Nanobody edits against a toxin from Enterobacterales

A tyrosine on one of the target's helices is the landmark of this site, surrounded by side chains from all three binding loops of a nanobody (VHH). The target is a toxin from Enterobacterales, and the sequence shown may be one domain of it. Every structure and outcome here is computed, and none comes from a binding measurement.

Target sequence: MYKLSELADEDIYNIASYTIRHFGVTQAKLYHENLAKVFELLAKNPELGAECNWICSDIRRFQYKKHGIYYITLSNDILISRVLHQSIDIDVQDFPEHE

Starting binder sequence: EVQLVESGGGVVQPGGSLRLSCAASGFTVSRSNMYWYRQAAGIERELIASIFASGLTDYVDSVKGRFTISRDNSENTMYLQMNSLRAEDTGLYYCAKPKGGFVGFPWSSNLEGFVWGQGTLVTVSS

A model of the two together, with the target as the first chain:
């Protein structure tokens, strides 16, 4: 199972909003559905993402299209912490605390 | 349990103002993305305004500049200030928040993935 942080929810909203404006709602819905499938894959296979310990302890990163999915492993699931465009400066971004 | 209760709807003349409230329980409004939707007769619910945990806001073009979404953390309540109301703003207004662990698509008429209030009716007529 996976959970979304509040910041990840906002990230996903912004991706969809951008996609709607530039490519239409059908493309945005498709990307959104595929993103949810990737989250399920990561929940089942948490080691698929590379360790990113320089950001936070226990955080991992999985590249999907132009976005990095940042997550941490919890005892029974994962927390999707952020979904950020690959060009974003990670050093200035906030990452939510788990629990 | 998470609950949302809308209030503040009523009858108002074109050009008038109303303030809608969405009282929340079971979660903290300042820590959640929250949305206002409206539903005119014969039309699916449409997203009109968003406020994020970060405090940033977003609006559809038809209400931009006229409506303002906000929240009051001490009352655990989200608001929609509606100014310069038009007849086409008539409808049932709902507040909503995403369910945890669900990737919702706010522009869809699909009700899954969100917690909804019961709605409050706004009628704009002369």
């Amino acid at each position: 199972m996976y959970k979304l942080s509040e910041l990840a929810d906002e990230d996903i909203y912004n991706i969809a909003s951008y996609t709607i404006r530039h490519f239409g709602v059908t493309q945005a819905k498709l990307y959104h559905e595929n993103l949810a499938k990737v989250f399920e894959l990561l929940a089942k296979n948490p080691e698929l993402g590379a360790e990113c310990n320089w950001i936070c302890s226990d955080i991992r990163r999985f590249q999907y299209k132009k976005h990095g999915i940042y997550y941490i492993t919890l005892s029974n699931d994962i927390l999707i912490s952020r979904v950020l465009h690959q060009s974003i400066d990670i050093d200035v971004q906030d990452f939510p605390e788990h629990e | 349990e998470v609950q949302l209760v809308e209030s503040g709807g009523g009858v108002v003349q074109p050009g008038g103002s109303l303030r809608l409230s969405c009282a929340a329980s079971g979660f903290t409004v300042s820590r959640s993305n929250m949305y206002w939707y409206r539903q005119a007769a014969g039309i699916e619910r449409e997203l009109i305004a968003s406020i994020f945990a970060s405090g940033l806001t977003d609006y559809v073009d038809s209400v931009k500049g006229r409506f303002t979404i906000s929240r009051d953390n001490s009352e655990n309540t989200m608001y929609l200030q509606m100014n310069s109301l038009r007849a086409e703003d008539t409808g049932l207004y709902y507040c909503a928040k995403p369910k945890g662990g669900f990737v919702g698509f706010p522009w869809s008429s699909n009700l899954e993935g969100f917690v909804w209030g019961q709605g409050t009716l706004v009628t704009v007529s002369s």

Residues are numbered sequentially along each chain, without an antibody numbering scheme. The target's tyrosine is Tyr13, and the same helix carries the acidic Glu6, Asp9 and Glu10. The binder's CDR3 also reaches a largely nonpolar patch around target Leu4, His32, Ala36 and Phe39. Each trial edits the running best, initially the starting binder, and is compared with it.

1. Binder Ser50 in CDR2 packs against target Tyr13 and hydrogen-bonds to it, so what does S50E do? Predicted binding is much weaker, and the edit is dropped. The variant cannot be placed reliably on the target. A longer, charged side chain probably fits poorly where a small hydroxyl group meets the tyrosine.

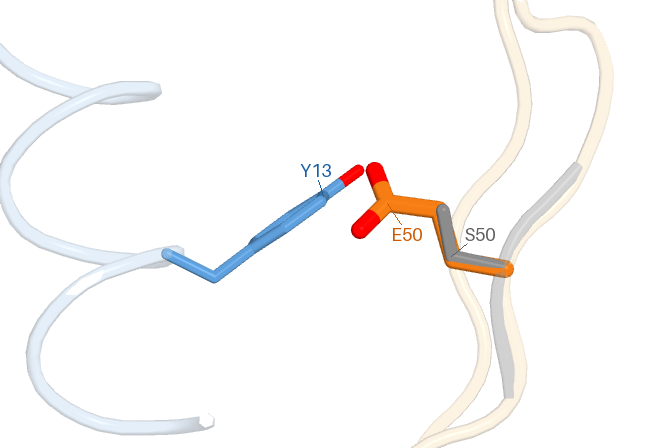
S50E is laid onto the earlier design's pose beside target Tyr13, with the old side chain gray, the new one orange and the target blue. These views use one predicted model apiece and draw its polar contacts as dashes; the description keeps to bonds found in a majority of the models.

2. What follows from N33R, at a CDR1 asparagine that only grazes target Glu6, Asp9 and Glu10? Predicted affinity falls sharply, so the binder keeps Asn33. No dependable binding arrangement emerges. Although a positive charge might seem to suit these acids, arginine may be too long to fit at this position.

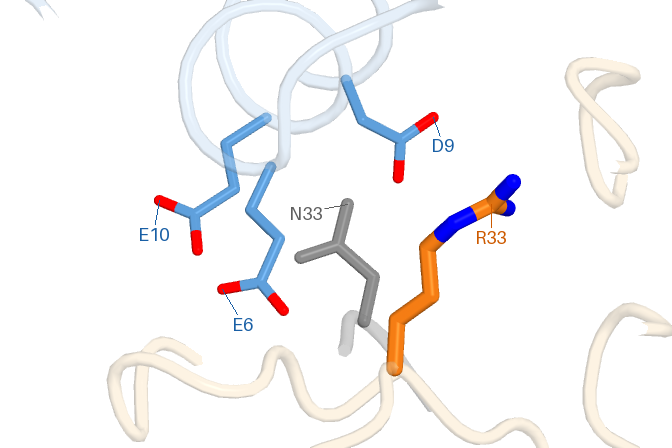
N33R is shown with target Glu6, Asp9 and Glu10.

3. How does Y35N fare, given that binder Tyr35 in CDR1 rests against target Tyr13? It is strongly disfavored by the calculation and is set aside. The variant's placement is uncertain, but asparagine plausibly lacks the reach and broad surface that an aromatic ring offers the target's tyrosine.

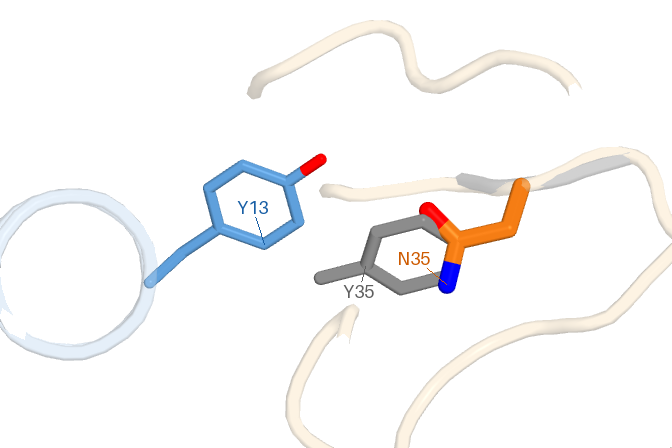
Y35N is laid onto the earlier design's pose next to target Tyr13.

4. In CDR2, binder Leu56 brushes target Glu10, while binder Asp58 packs against and hydrogen-bonds to target Tyr13. What comes of L56I/D58N? Predicted binding is greatly reduced, and the starting binder remains the running best. There is no trustworthy model of the complex. Removing the aspartate's charge could weaken the bond to the tyrosine, but the two edits cannot be judged separately.

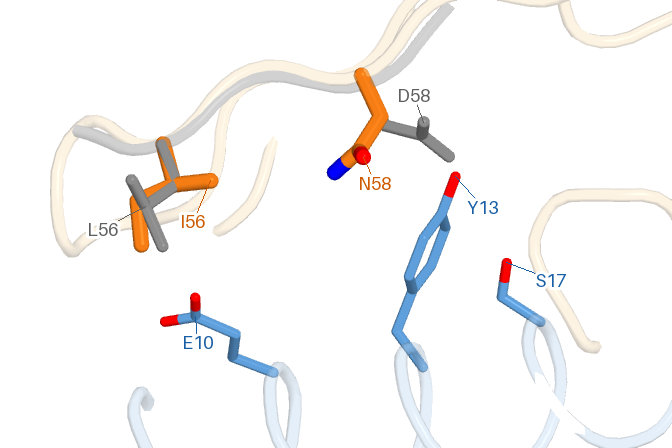
L56I/D58N is laid onto the earlier design's pose with target Glu10, Tyr13 and Ser17.

5. Binder Trp107 in CDR3 lies across target Tyr13, Ala16, Ser17 and Ile20. What is the effect of W107D? Predicted affinity falls steeply, and tryptophan stays. The calculation finds no convincing bound position. A short, charged aspartate is unlikely to replace a large ring system covering this mostly nonpolar face of the helix.

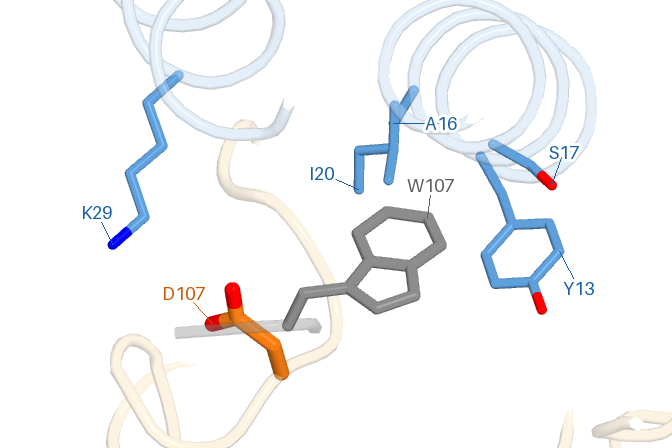
W107D is shown with target Tyr13, Ala16, Ser17, Ile20 and Lys29.

6. What happens with G100P, at a CDR3 glycine that has no consistent contact with the target? Predicted binding is improved, and this variant becomes the running best. The backbone of binder Pro100 hydrogen-bonds to that of target Leu4. Binder Asn33 also gains hydrogen bonds with target Glu6, while binder Val103 loses its backbone bond to target His32. Proline restricts backbone motion, so it may hold the loop in a shape that suits the target.

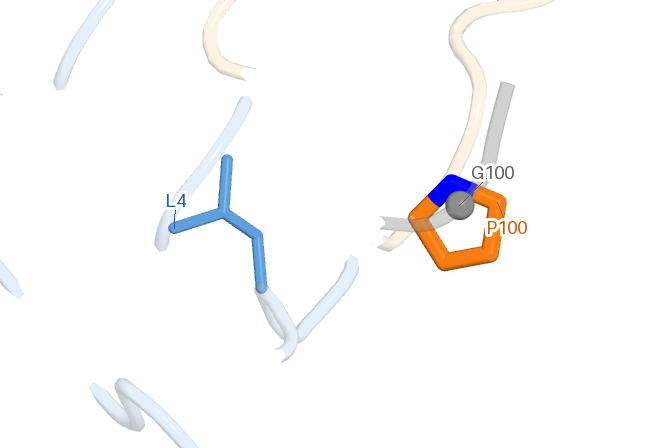
G100P is shown beside target Leu4.

7. In CDR3, binder Phe102 skims target Tyr2 and Leu4, and binder Val103 sits against target Tyr2, His32, Ala36 and Phe39. How does F102M/V103F compare? Predicted binding is weaker, and neither edit is kept. Binder Met102 only grazes target Leu4, while binder Phe103 extends its packing to target Leu4, Ile12 and Leu35. However, target Glu6 loses hydrogen bonds with binder Asn33 and a salt bridge with binder Lys97. The larger ring may shift the binder, though the methionine could also be responsible.

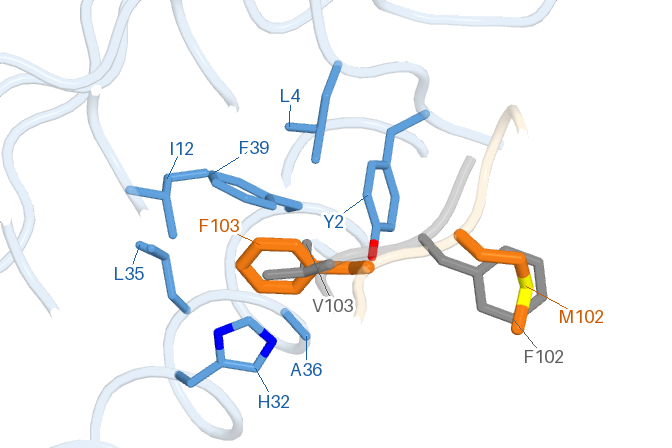
F102M/V103F is shown with target Tyr2, Leu4, Ile12, His32, Leu35, Ala36 and Phe39.

8. Binder Phe105 in CDR3 nestles among target Ala16, Val25, Ala28, Lys29 and His32. What does adding a hydroxyl through F105Y do? Predicted binding is much weaker, so phenylalanine remains. The variant has no reliable placement to inspect. The hydroxyl may crowd this niche or become buried without a hydrogen-bond partner.

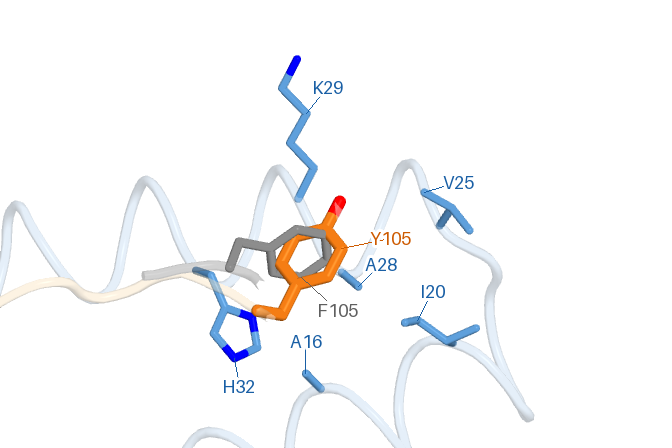
F105Y is shown with target Ala16, Ile20, Val25, Ala28, Lys29 and His32.

9. What about L56N, at the CDR2 leucine that makes only glancing contact with target Glu10? Predicted affinity rises, and the edit joins G100P in the running best. Binder Asn56 hydrogen-bonds to target Glu10, although binder Lys97 loses its salt bridge to target Glu6. The likely advantage is that an amide can donate a hydrogen bond to a carboxylate, which leucine's side chain cannot.

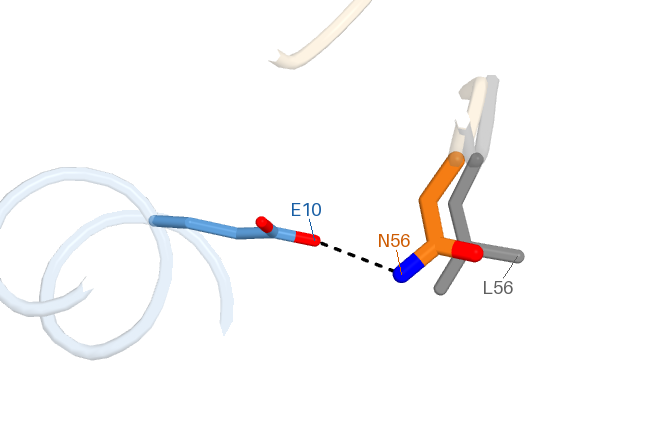
L56N is shown beside target Glu10.

10. Binder Pro98 in CDR3 just reaches target Asp9. How does the design respond to P98R? Predicted binding is stronger, and the edit is carried forward. Binder Arg98 forms salt bridges with target Glu6 and Asp9, packs against Leu4 and Asp9, and hydrogen-bonds to the Leu4 backbone. Binder Asn33 gives up a hydrogen bond to target Glu6. Arginine apparently has room to reach the acids from here, as it may not from binder position 33.

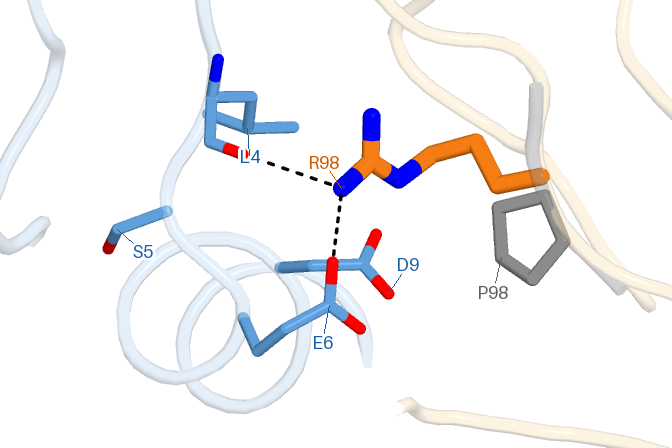
P98R is shown with target Leu4, Ser5, Glu6 and Asp9.

11. Binder Asn33 now hydrogen-bonds with target Glu6 and Asp9, while binder Phe102 still skims target Tyr2 and Leu4. What results from N33Q/F102L? Predicted binding is essentially unchanged, and the running best stands. Binder Gln33 packs against target Asp9 and bonds to the Glu10 backbone, and binder Leu102 settles against target Leu4, Ile12, His32, Leu35, Ala36 and Phe39. Meanwhile binder Tyr35 loses a hydrogen bond to target Asp9, and binder Arg98 loses its polar links to target Leu4 and Glu6. The gains and losses may cancel.

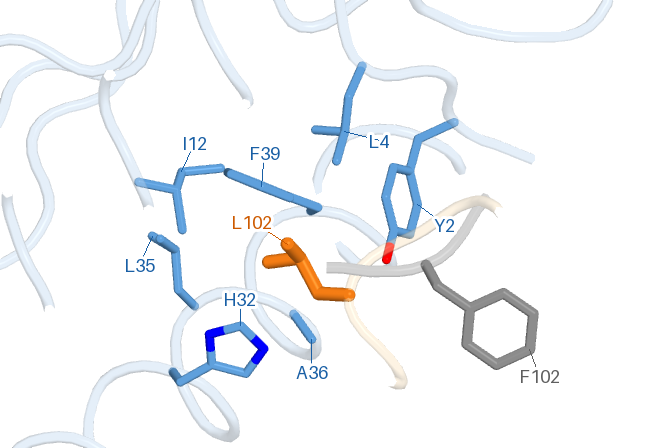
F102L is shown with target Tyr2, Leu4, Ile12, His32, Leu35, Ala36 and Phe39.

12. In CDR3, binder Val103 touches target Tyr2, Ile12, His32, Ala36 and Phe39, whereas binder Leu111 makes no lasting contact. How does V103L/L111P fare? The pair is favored by the calculation, and both edits enter the running best. Binder Leu103 trades target Tyr2 for Leu4 and Leu35, while binder Pro111 stays clear of the interface. The target's Leu4 backbone now bonds with binder Pro100 instead of Arg98, and binder Phe105 leaves target Ala16. Leucine may fill the patch better and proline may steady the loop, but neither can be credited alone.

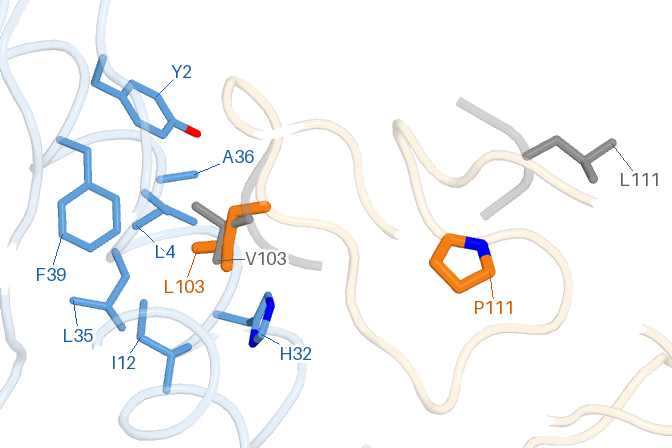
V103L/L111P is shown with target Tyr2, Leu4, Ile12, His32, Leu35, Ala36 and Phe39.

13. What does S50F do, putting a ring where the binder's serine touches and hydrogen-bonds to target Tyr13? Predicted binding is reduced, and serine is retained. Binder Phe50 packs against the tyrosine without a hydrogen bond, and binder Tyr35 and Pro106 lose their own packing there. Binder Arg98 also loses its salt bridge to target Glu6. Together with S50E, this suggests that the position has little room for a larger side chain.

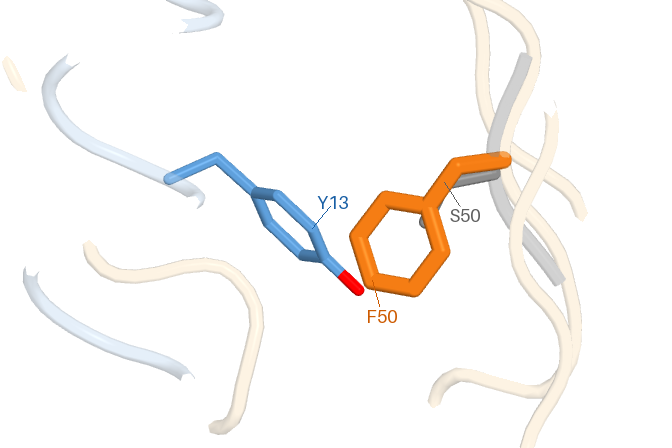
S50F is shown beside target Tyr13.

14. Binder Gly101 in CDR3 lightly touches target Tyr2 and Lys3. What is the effect of G101D? Predicted affinity stays about level, and the edit is not adopted. Binder Asp101 only brushes target Met1, Tyr2 and Lys3, while binder Lys97 regains its salt bridge to target Glu6. The aspartate forms no salt bridge with the target's lysine and is probably too peripheral to matter much.

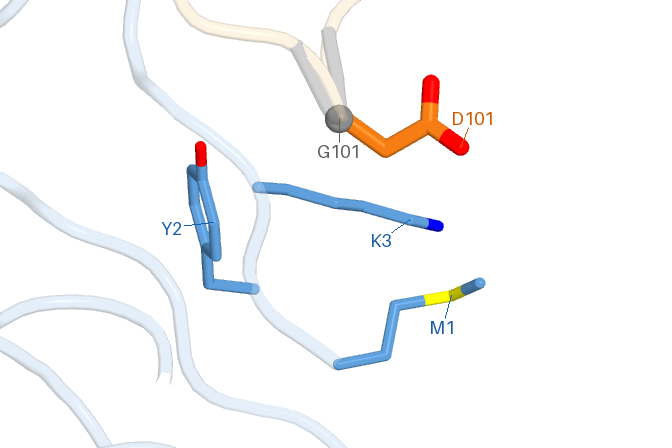
G101D is shown with target Met1, Tyr2 and Lys3.

15. Binder Ser32 in CDR1 grazes target Glu6, and binder Phe105 rests against target Val25, Ala28, Lys29 and His32. What follows from S32D/F105L? Predicted affinity falls sharply, and both edits are discarded. Binder Asp32 puts a negative charge close to target Glu6, and binder Leu105 keeps only the packing against target His32. Binder Tyr35 and Arg98 lose contacts too. Charge repulsion and an underfilled niche are both plausible causes, and this trial does not separate them.

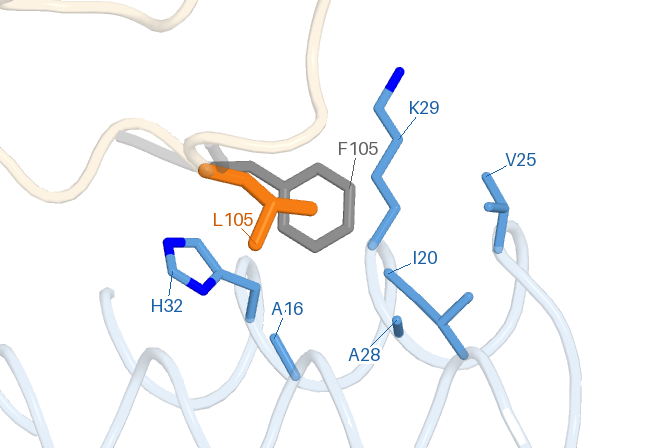
F105L is shown with target Ala16, Ile20, Val25, Ala28, Lys29 and His32.

16. Binder Leu103 lies against target Leu4, Ile12, His32, Leu35, Ala36 and Phe39. What does moving its branch point through L103I do? Predicted binding is about the same, so leucine stays. Binder Ile103 keeps all of these contacts except target Leu35, and binder Arg98 regains its bond to the backbone of target Leu4. The patch seems to accept either shape at this size.

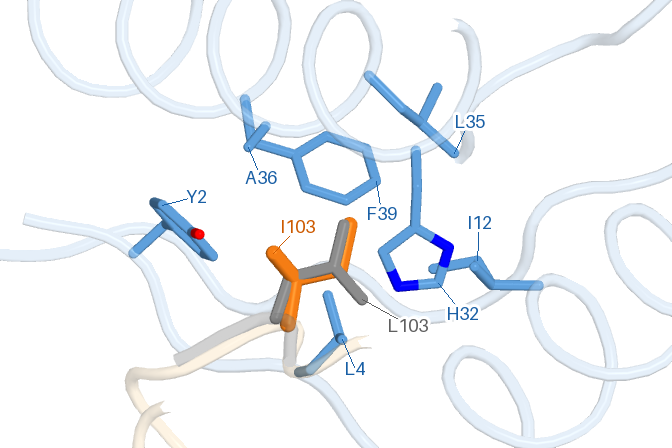
L103I is shown with target Tyr2, Leu4, Ile12, His32, Leu35, Ala36 and Phe39.

The best design overall comes from trial 12 and carries L56N/P98R/G100P/V103L/L111P. Its predicted binding is much stronger than that of the starting binder, and its interface is modelled with confidence.

Final binder sequence: EVQLVESGGGVVQPGGSLRLSCAASGFTVSRSNMYWYRQAAGIERELIASIFASGNTDYVDSVKGRFTISRDNSENTMYLQMNSLRAEDTGLYYCAKRKPGFLGFPWSSNPEGFVWGQGTLVTVSS

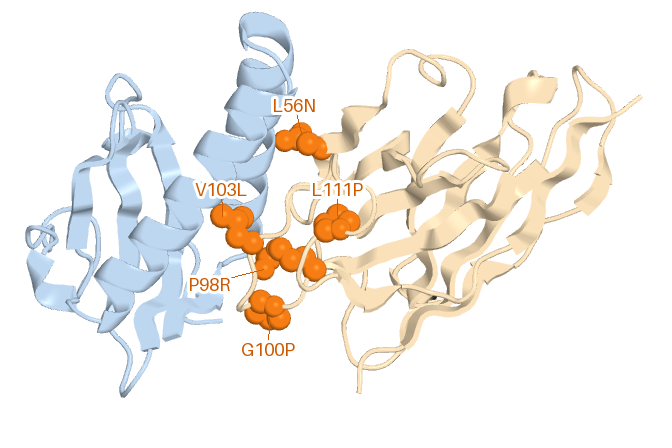
The whole final complex is shown with the target pale blue, the binder pale orange and the side chains that differ from the start as orange spheres.

The predictions favor a binder that encloses target Tyr13 with a small polar residue at position 50, aromatic rings at 35 and 107, and support from Phe52, Asp58 and Pro106. The evidence for binder Asp58 comes from a paired edit, and Phe52 and Pro106 are untested. Facing target Glu6, Asp9 and Glu10, they favor hydrogen-bond donors such as binder Asn33, Ser54 and Asn56, with arginine at 98. Elsewhere in CDR3, they favor proline at 100 against the backbone of target Leu4, leucine or isoleucine at 103 in the nonpolar patch, and phenylalanine at 105.

The predictions argue against enlarging binder Ser50, placing arginine at 33, replacing the rings at 35 or 107 with short polar side chains, or adding a hydroxyl at 105. Paired edits also cast doubt on an acid at 32, an aromatic ring at 103 and a smaller side chain at 105. Matching charge or extra packing appears to help only where it fits without much disturbing the contacts around it.